The target is a DNA-binding protein from Eubacteriales, or possibly one domain of it. Its site is a patch of helices and adjoining loops, and the binder is a nanobody of 125 residues.

Target sequence: MYNRLLNAMKEKNITITQIANLLGCRVATASDKINGVVDCGFYFDEATKIKNVFFPEYDIEYLFQREKRIA

Starting nanobody: QVQLVESGGGVVQTGDSLMLSCTVSGHTLSDVNVGWFRQTPRKQREFVAAILMKYNITIYGNSVKGRFTVSRDNAKNMVYLRMNSLKPEDTAVYFCAVQLDLEGSVYYPEYYDYWGQGTQVTVSS

This is the structural model for those sequences.
């Protein structure tokens, strides 16, 4: 789950639909990655695009830190 | 050579609406980002809005969200900025700009490759 990304999106009014459109994927796919519904995260080129276009003021490592799961 | 010409500026009253136009020549709109910036004396250019043509994304600065709308007419190679509920603080020279790098930030003027000459908008009290 990308909690830091979600918070940044709320602060700047960036929607999951806008993320999906930027990446050329379905809204559900972007939502599942962001919310941790799937184990698959964003690829580095996807994260870089999101950071550069929407969140240039954020550090990419901070923005895309995932919450670790407890087995 | 990409050339941009803004039009539609003028003097209006607080609360009025105004529509700015940006005519783009020398490039099609389909694979560029177009941004609107504004500038007052002694300040840096402020991001107003952008339209990311390839992705069909519109983005607005916090100070104009809900009041301004960016749109396009690809057949005329034009981009528009409709400004509603204008305030004196919206008084500025408005510029349109083209960004060729679709993975660059849309918020910063240094990421834009071509600029128009600007059009003055003055909002009276």
């Amino acid at each position: 789950m990308y909690n830091r990304l979600l918070n940044a999106m709320k602060e700047k009014n960036i929607t999951i639909t806008q993320i999906a459109n930027l990446l050329g994927c379905r809204v559900a796919t972007a939502s599942d990655k962001i919310n941790g519904v799937v184990d698959c995260g964003f690829y580095f080129d996807e994260a870089t695009k999101i950071k550069n276009v929407f969140f240039p003021e954020y550090d990419i490592e901070y923005l895309f830190q995932r919450e670790k799961r407890i087995a | 050579q990409v050339q941009l010409v803004e039009s539609g500026g003028g003097v209006v009253q607080t609360g009025d609406s105004l529509m700015l136009s940006c005519t783009v020549s020398g490039h099609t709109l389909s694979d560029v980002n177009v941004g609107w910036f504004r500038q007052t004396p002694r300040k840096q250019r402020e991001f107003v809005a952008a339209i990311l043509m390839k992705y069909n994304i519109t983005i607005y600065g916090n100070s104009v969200k809900g009041r301004f709308t960016v749109s396009r007419d690809n057949a005329k190679n034009m981009v528009y900025l409709r400004m509603n509920s204008l305030k004196p603080e919206d008084t500025a020279v408005y510029f349109c700009a083209v960004q060729l790098d679709l993975e660059g930030s849309v918020y910063y003027p240094e990421y834009y490759d071509y600029w128009g000459q600007g059009t003055q908008v003055t909002v009276s009290s």

All structures and binding effects described here are computed, not measured. Residues are numbered sequentially along each chain, not by an antibody scheme.

The site takes in the target's helical Glu11, Lys12, Gln18, Asn21, Leu22, Lys49, Asn52, Val53 and Phe54, along with Asn13, Ile14, Pro56 and Glu57 in loops. At the start, the binder's CDR2 lies against Gln18, Asn21, Leu22 and Phe54, its CDR3 meets Lys12, Lys49, Phe54 and Pro56, and its framework reaches Asn13. Each step makes substitutions in the template, meaning the best binder so far, and is judged against it.

Is the Tyr55Leu + Ile57His + Gly104Leu + Tyr107Phe variant predicted to strengthen or weaken binding? It is predicted to weaken it greatly. In the template, the binder's Tyr55 and Ile57 cover the target's Asn21 and Leu22, Gly104 grazes Asn52 and Val53, and Tyr107 rests on Lys12, Phe54 and Pro56. The variant has no reliable placement on the target, and no single substitution can be blamed.

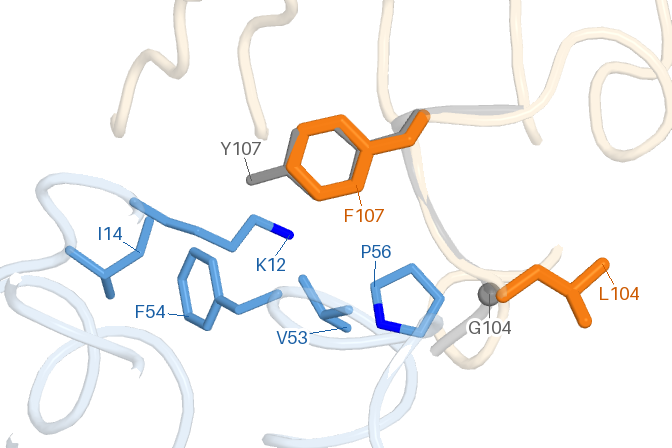
Tyr107Phe and Gly104Leu, overlaid on the earlier pose near the target's Lys12, Val53, Phe54 and Pro56, with old side chains gray, new ones orange and target residues blue. Dashes in these pictures mark polar contacts in a single prediction; some don't hold up in repeat predictions, and the text doesn't count them.

True or false: Leu52Lys + Leu102Tyr + Gly104Thr + Val106Tyr strengthens predicted binding. False; it is predicted to become far weaker. All four binder positions originally brush the target's Val53, and afterward no dependable complex emerges. Extra bulk or charge around that small nonpolar side chain may be hard to accommodate.

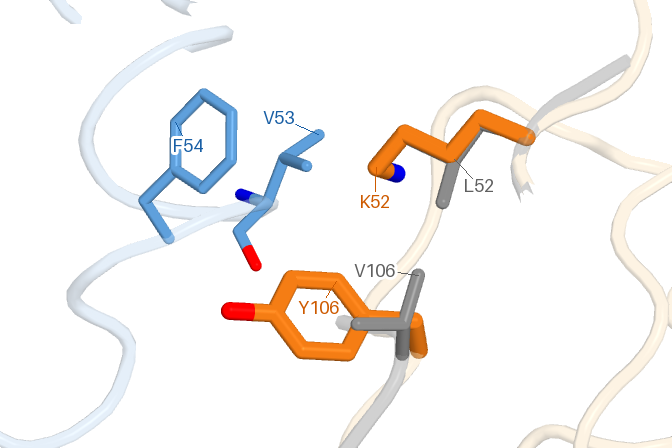
Val106Tyr and Leu52Lys, overlaid on the earlier pose beside the target's Val53 and Phe54.

Is the Asn56Asp variant expected to bind less well than the template? No, comparable binding is predicted. Either side chain only skims the target's Asn21, so the new negative charge probably has little to interact with. The template stays.

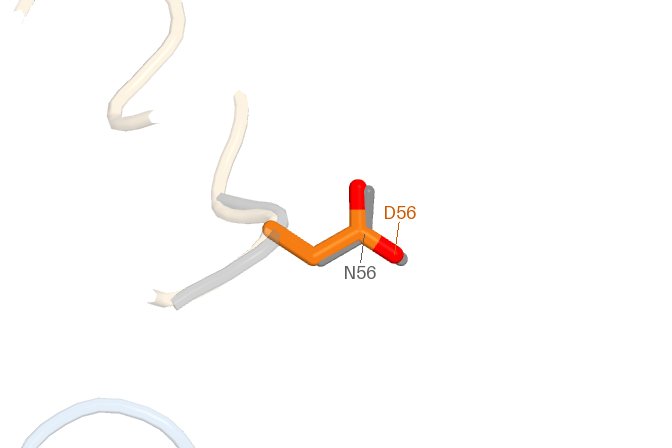
Asn56Asp, with no target residue close enough to be drawn.

Does Ile57Arg + Gly104Ser + Ser105Pro + Tyr108Phe raise or lower predicted affinity? It lowers it sharply, leaving no trustworthy pose. The binder's Ile57 had packed against the target's Gln18, Asn21, Leu22 and Phe54, while Ser105 and Tyr108 lay on Pro56. A long, charged arginine seems ill suited to Leu22 and Phe54, but its effect cannot be separated from the rest.

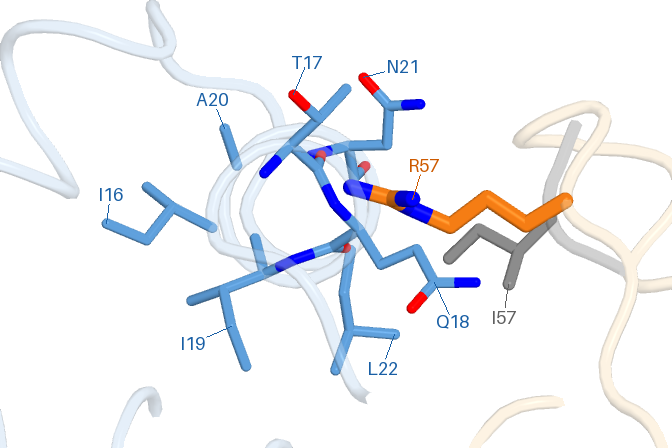
Ile57Arg, overlaid on the earlier pose near the target's Gln18, Asn21 and Leu22.

True or false: Leu52Tyr + Ile57His + Glu103Arg + Tyr107Glu improves computed binding. False; computed binding gets much weaker, and the variant cannot be placed with confidence. The binder's Glu103 had formed a salt bridge with the target's Lys49, which arginine would be expected to repel. The hydrophobic contacts of Ile57 and Tyr107 are disturbed too, so several causes are plausible.

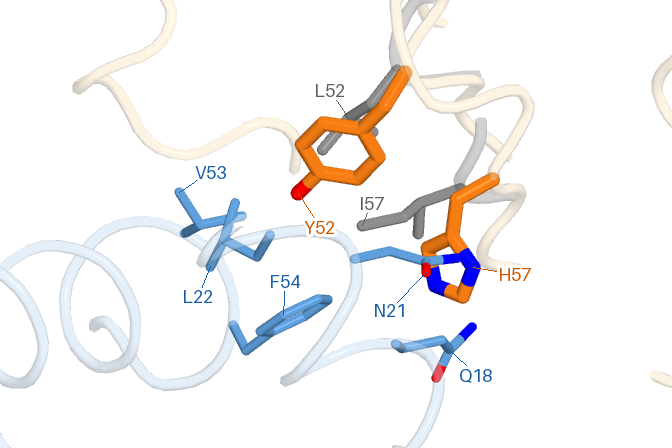
Ile57His and Leu52Tyr, overlaid on the earlier pose near the target's Gln18, Leu22, Val53 and Phe54.

Would the Ser105Thr variant be expected to bind less well than the template? No, better binding is expected. Threonine keeps serine's packing on the target's Pro56 and adds a backbone-to-backbone hydrogen bond with Asn52. Elsewhere, the binder's Asn62 gains a hydrogen bond to the target's Asn13. The branched side chain may steady CDR3 in a shape that suits this backbone pairing. Ser105Thr joins the template.

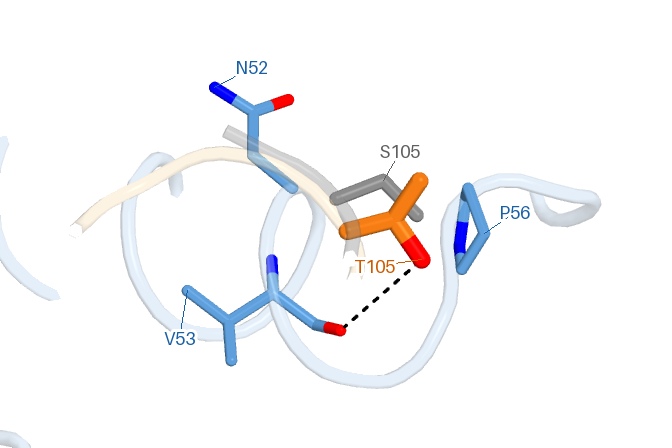
Ser105Thr beside the target's Asn52, Val53 and Pro56.

Is Tyr107Phe predicted to strengthen or weaken binding? It is predicted to weaken it. Both rings pack against the target's Lys12, Phe54 and Pro56, so the contacts do not explain the loss. Tyrosine's hydroxyl apparently contributes something, although no hydrogen bond to the target is evident.

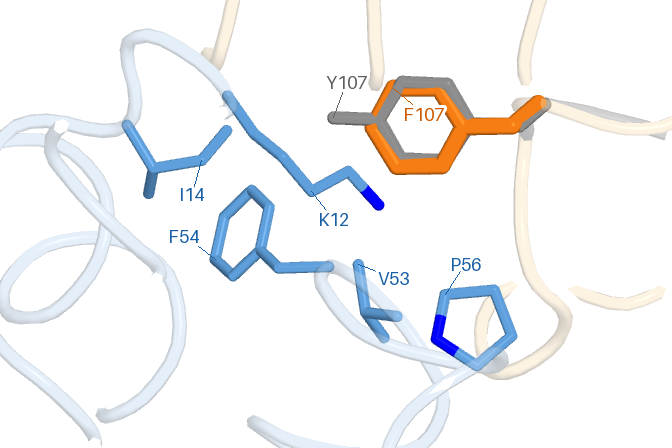
Tyr107Phe among the target's Lys12, Ile14, Phe54 and Pro56.

True or false: Val106Pro strengthens predicted binding. True, it improves. Valine only grazes the target's Val53, whereas proline packs against it, and its compact ring may also stiffen the loop. The gain comes even though the binder's Glu103 loses its packing and salt bridge with the target's Lys49, and Thr105 loses its backbone bond to Asn52. The template now carries Ser105Thr + Val106Pro.

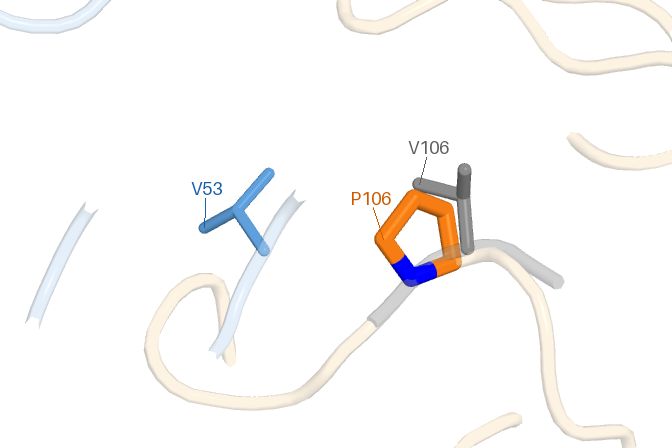
Val106Pro beside the target's Val53.

Is the Met53Gly variant expected to bind less well than the template? Yes, weaker binding is predicted. Neither residue at this binder position touches the target consistently, so contacts offer no explanation. Glycine may loosen CDR2, which presents Tyr55 and Ile57 to the target.

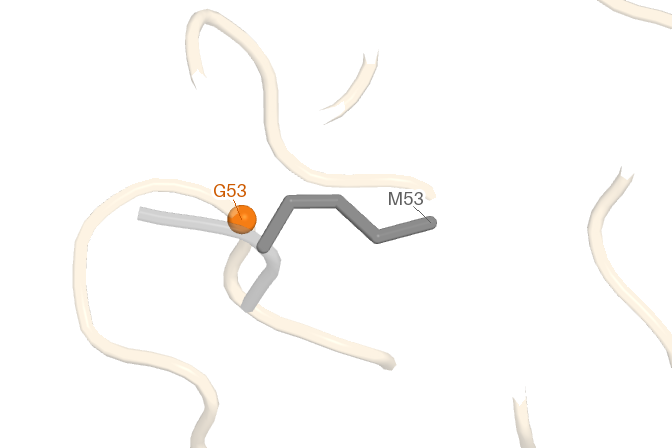
Met53Gly, with no target residue near enough to appear.

Does Asp101Asn raise or lower predicted affinity? Neither; it stays about the same. This CDR3 position has no lasting contact with the target before or after, and its charge seems to matter little. The template is unchanged.

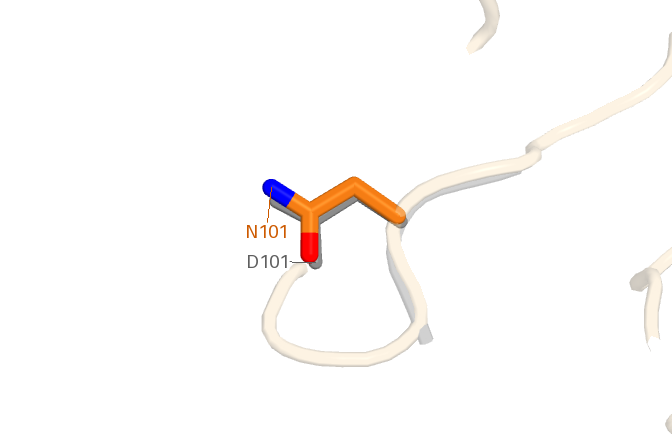
Asp101Asn, with no target residue within drawing range.

True or false: Lys54Arg strengthens modelled binding. False; it is essentially unchanged. The substitution conserves a positive charge at a binder position with no regular target contact. The neighboring Tyr55 stops packing on the target's Lys49, at no apparent cost, and the template keeps its lysine.

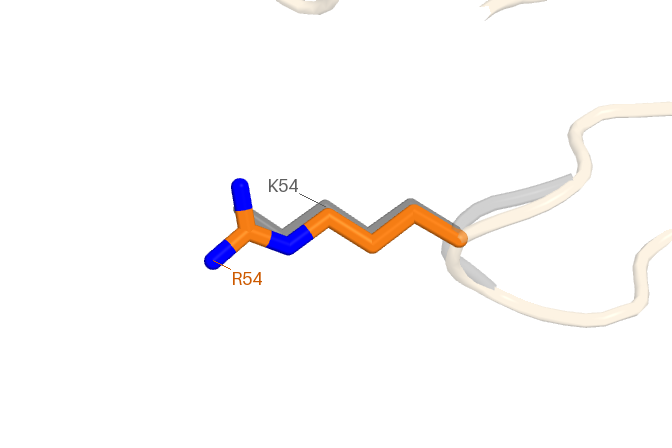
Lys54Arg, with no target residue close enough to show.

Would the Tyr108Ile variant be expected to bind less well than the template? Yes, weaker binding is expected. Isoleucine still packs on the target's Pro56, so the contact itself survives. Aromatic rings often stack well against proline, and a branched aliphatic side chain may be a poorer partner.

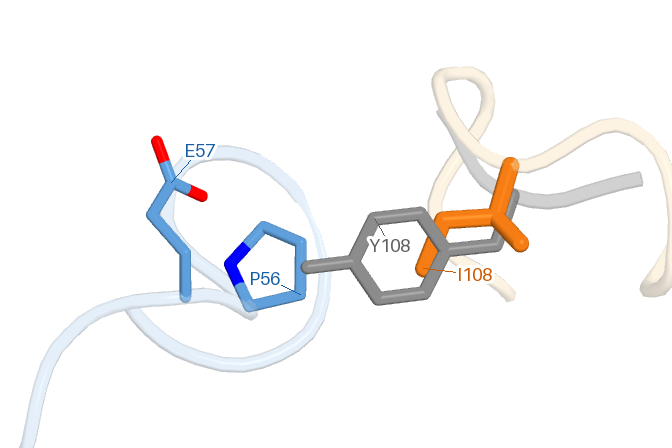
Tyr108Ile next to the target's Pro56 and Glu57.

Is Tyr107Arg predicted to strengthen or weaken binding? It is predicted to weaken it severely. With the ring that rested on the target's Lys12, Phe54 and Pro56 gone, no credible pose remains. Arginine probably covers this largely nonpolar surface poorly, and it brings positive charge near Lys12.

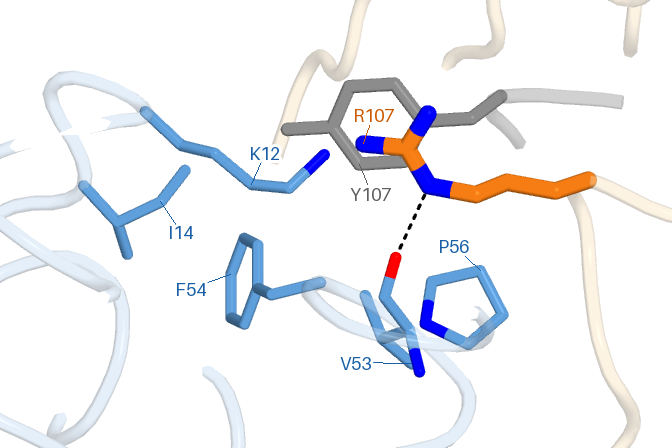
Tyr107Arg among the target's Lys12, Ile14, Phe54 and Pro56.

True or false: Tyr107Asp improves predicted binding. False; it is predicted to become far weaker, again without a reliable pose. Aspartate could in principle pair with the target's Lys12, but it cannot replace a ring's packing on Phe54 and Pro56. Since both charges fare much worse than phenylalanine did, the aromatic ring is probably the main requirement.

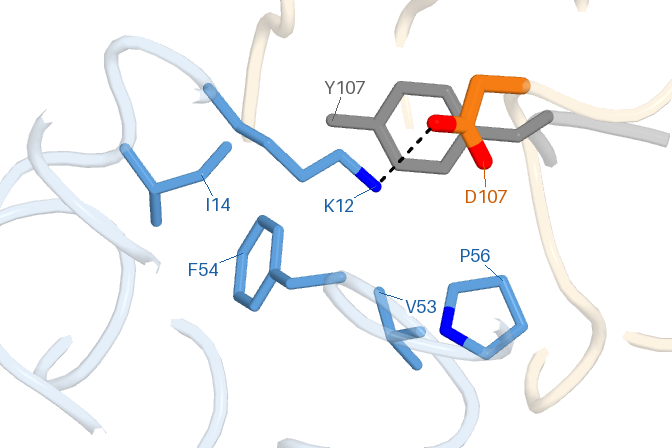
Tyr107Asp near the target's Lys12, Phe54 and Pro56.

Is the Ile59Val variant expected to bind less well than the template? No, similar binding is predicted. The shorter valine still packs on the target's Phe54, suggesting that either branched hydrophobic residue suffices. The binder's Glu103 regains its salt bridge with the target's Lys49 without a net benefit, and the template retains isoleucine.

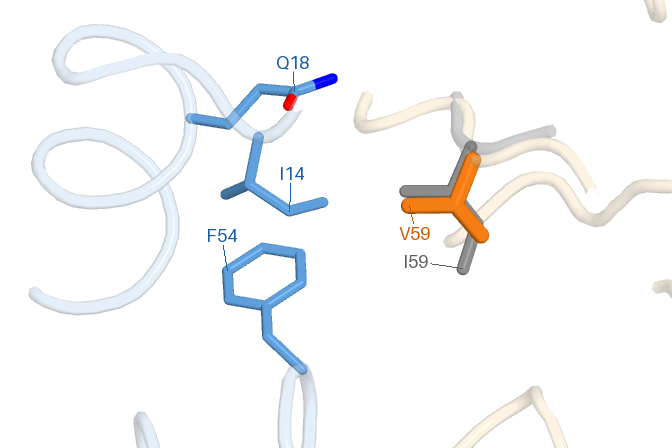
Ile59Val near the target's Ile14, Gln18 and Phe54.

Does Pro106Trp raise or lower predicted affinity? It lowers it drastically. Proline had fitted against the target's Val53, while the tryptophan variant finds no convincing placement. Valine and proline are both accommodated here, so the large indole probably lacks room.

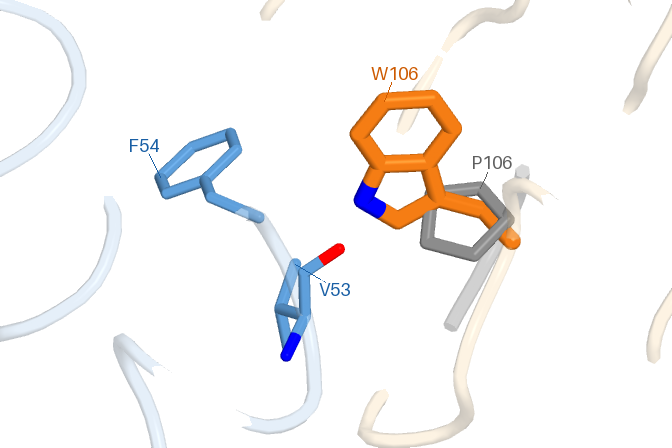
Pro106Trp, overlaid on the earlier pose beside the target's Val53 and Phe54.

True or false: Asn33Thr + Gln99Leu + Asp101Asn + Gly104Asn strengthens predicted binding. True, it improves. Binder positions 33, 99 and 101 make no persistent target contact before or after. Gly104 had skimmed the target's Asn52 and Val53, and Asn104 skims only Asn52. Meanwhile the binder's Thr105 recovers its backbone hydrogen bond with the target's Asn52, and Tyr55 stops packing on Lys49. The gain may come from a reshaped CDR3, but no one substitution can claim it, and Asp101Asn alone made little difference. All four are kept.

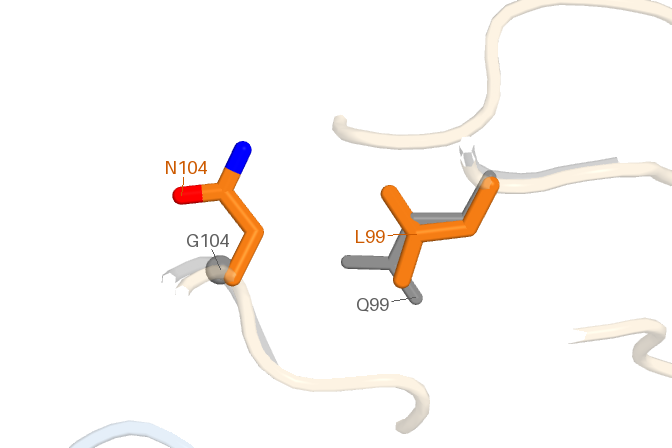
Gly104Asn and Gln99Leu, with no target residue close enough to be drawn.

The best design overall carries Asn33Thr + Gln99Leu + Asp101Asn + Gly104Asn + Ser105Thr + Val106Pro. It is predicted to bind far better than the starting nanobody, through a confidently modelled interface.

Final nanobody: QVQLVESGGGVVQTGDSLMLSCTVSGHTLSDVTVGWFRQTPRKQREFVAAILMKYNITIYGNSVKGRFTVSRDNAKNMVYLRMNSLKPEDTAVYFCAVLLNLENTPYYPEYYDYWGQGTQVTVSS

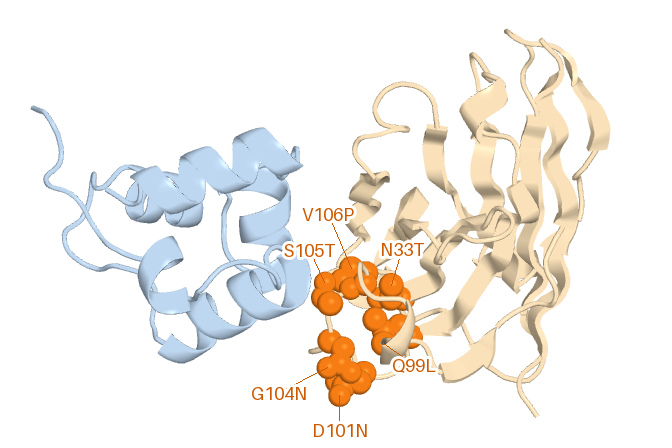
The whole final complex, with the target pale blue, the binder pale orange and side chains that differ from the start as orange spheres.

Against this target, the predictions favor a CDR3 that combines compact residues with aromatic ones. The binder's Thr105 packs on the target's Val53 and Pro56 and hydrogen-bonds to the backbones of Asn52 and Val53, while Pro106 fits against Val53. Tyrosine is preferred at binder position 107, over the target's Lys12, Phe54 and Pro56, and at 108, against Pro56.

In CDR2, the favored design keeps the hydrophobic Ile57 against the target's Gln18, Asn21, Leu22 and Phe54, and Tyr55 on Asn21 and Leu22 with a hydrogen bond to Lys49, although neither was varied alone. Isoleucine or valine at binder position 59 serves for the target's Phe54. The binder's Thr58 makes a backbone hydrogen bond with the target's Gln18, and its framework Lys65 bonds to Asn13.

The predictions disfavor a charged residue or loss of the hydroxyl at binder position 107, a bulky ring at 106, isoleucine at 108 and glycine at 53. They tolerate close replacements at 54, 56 and 101, and appear not to require the salt bridge to the target's Lys49.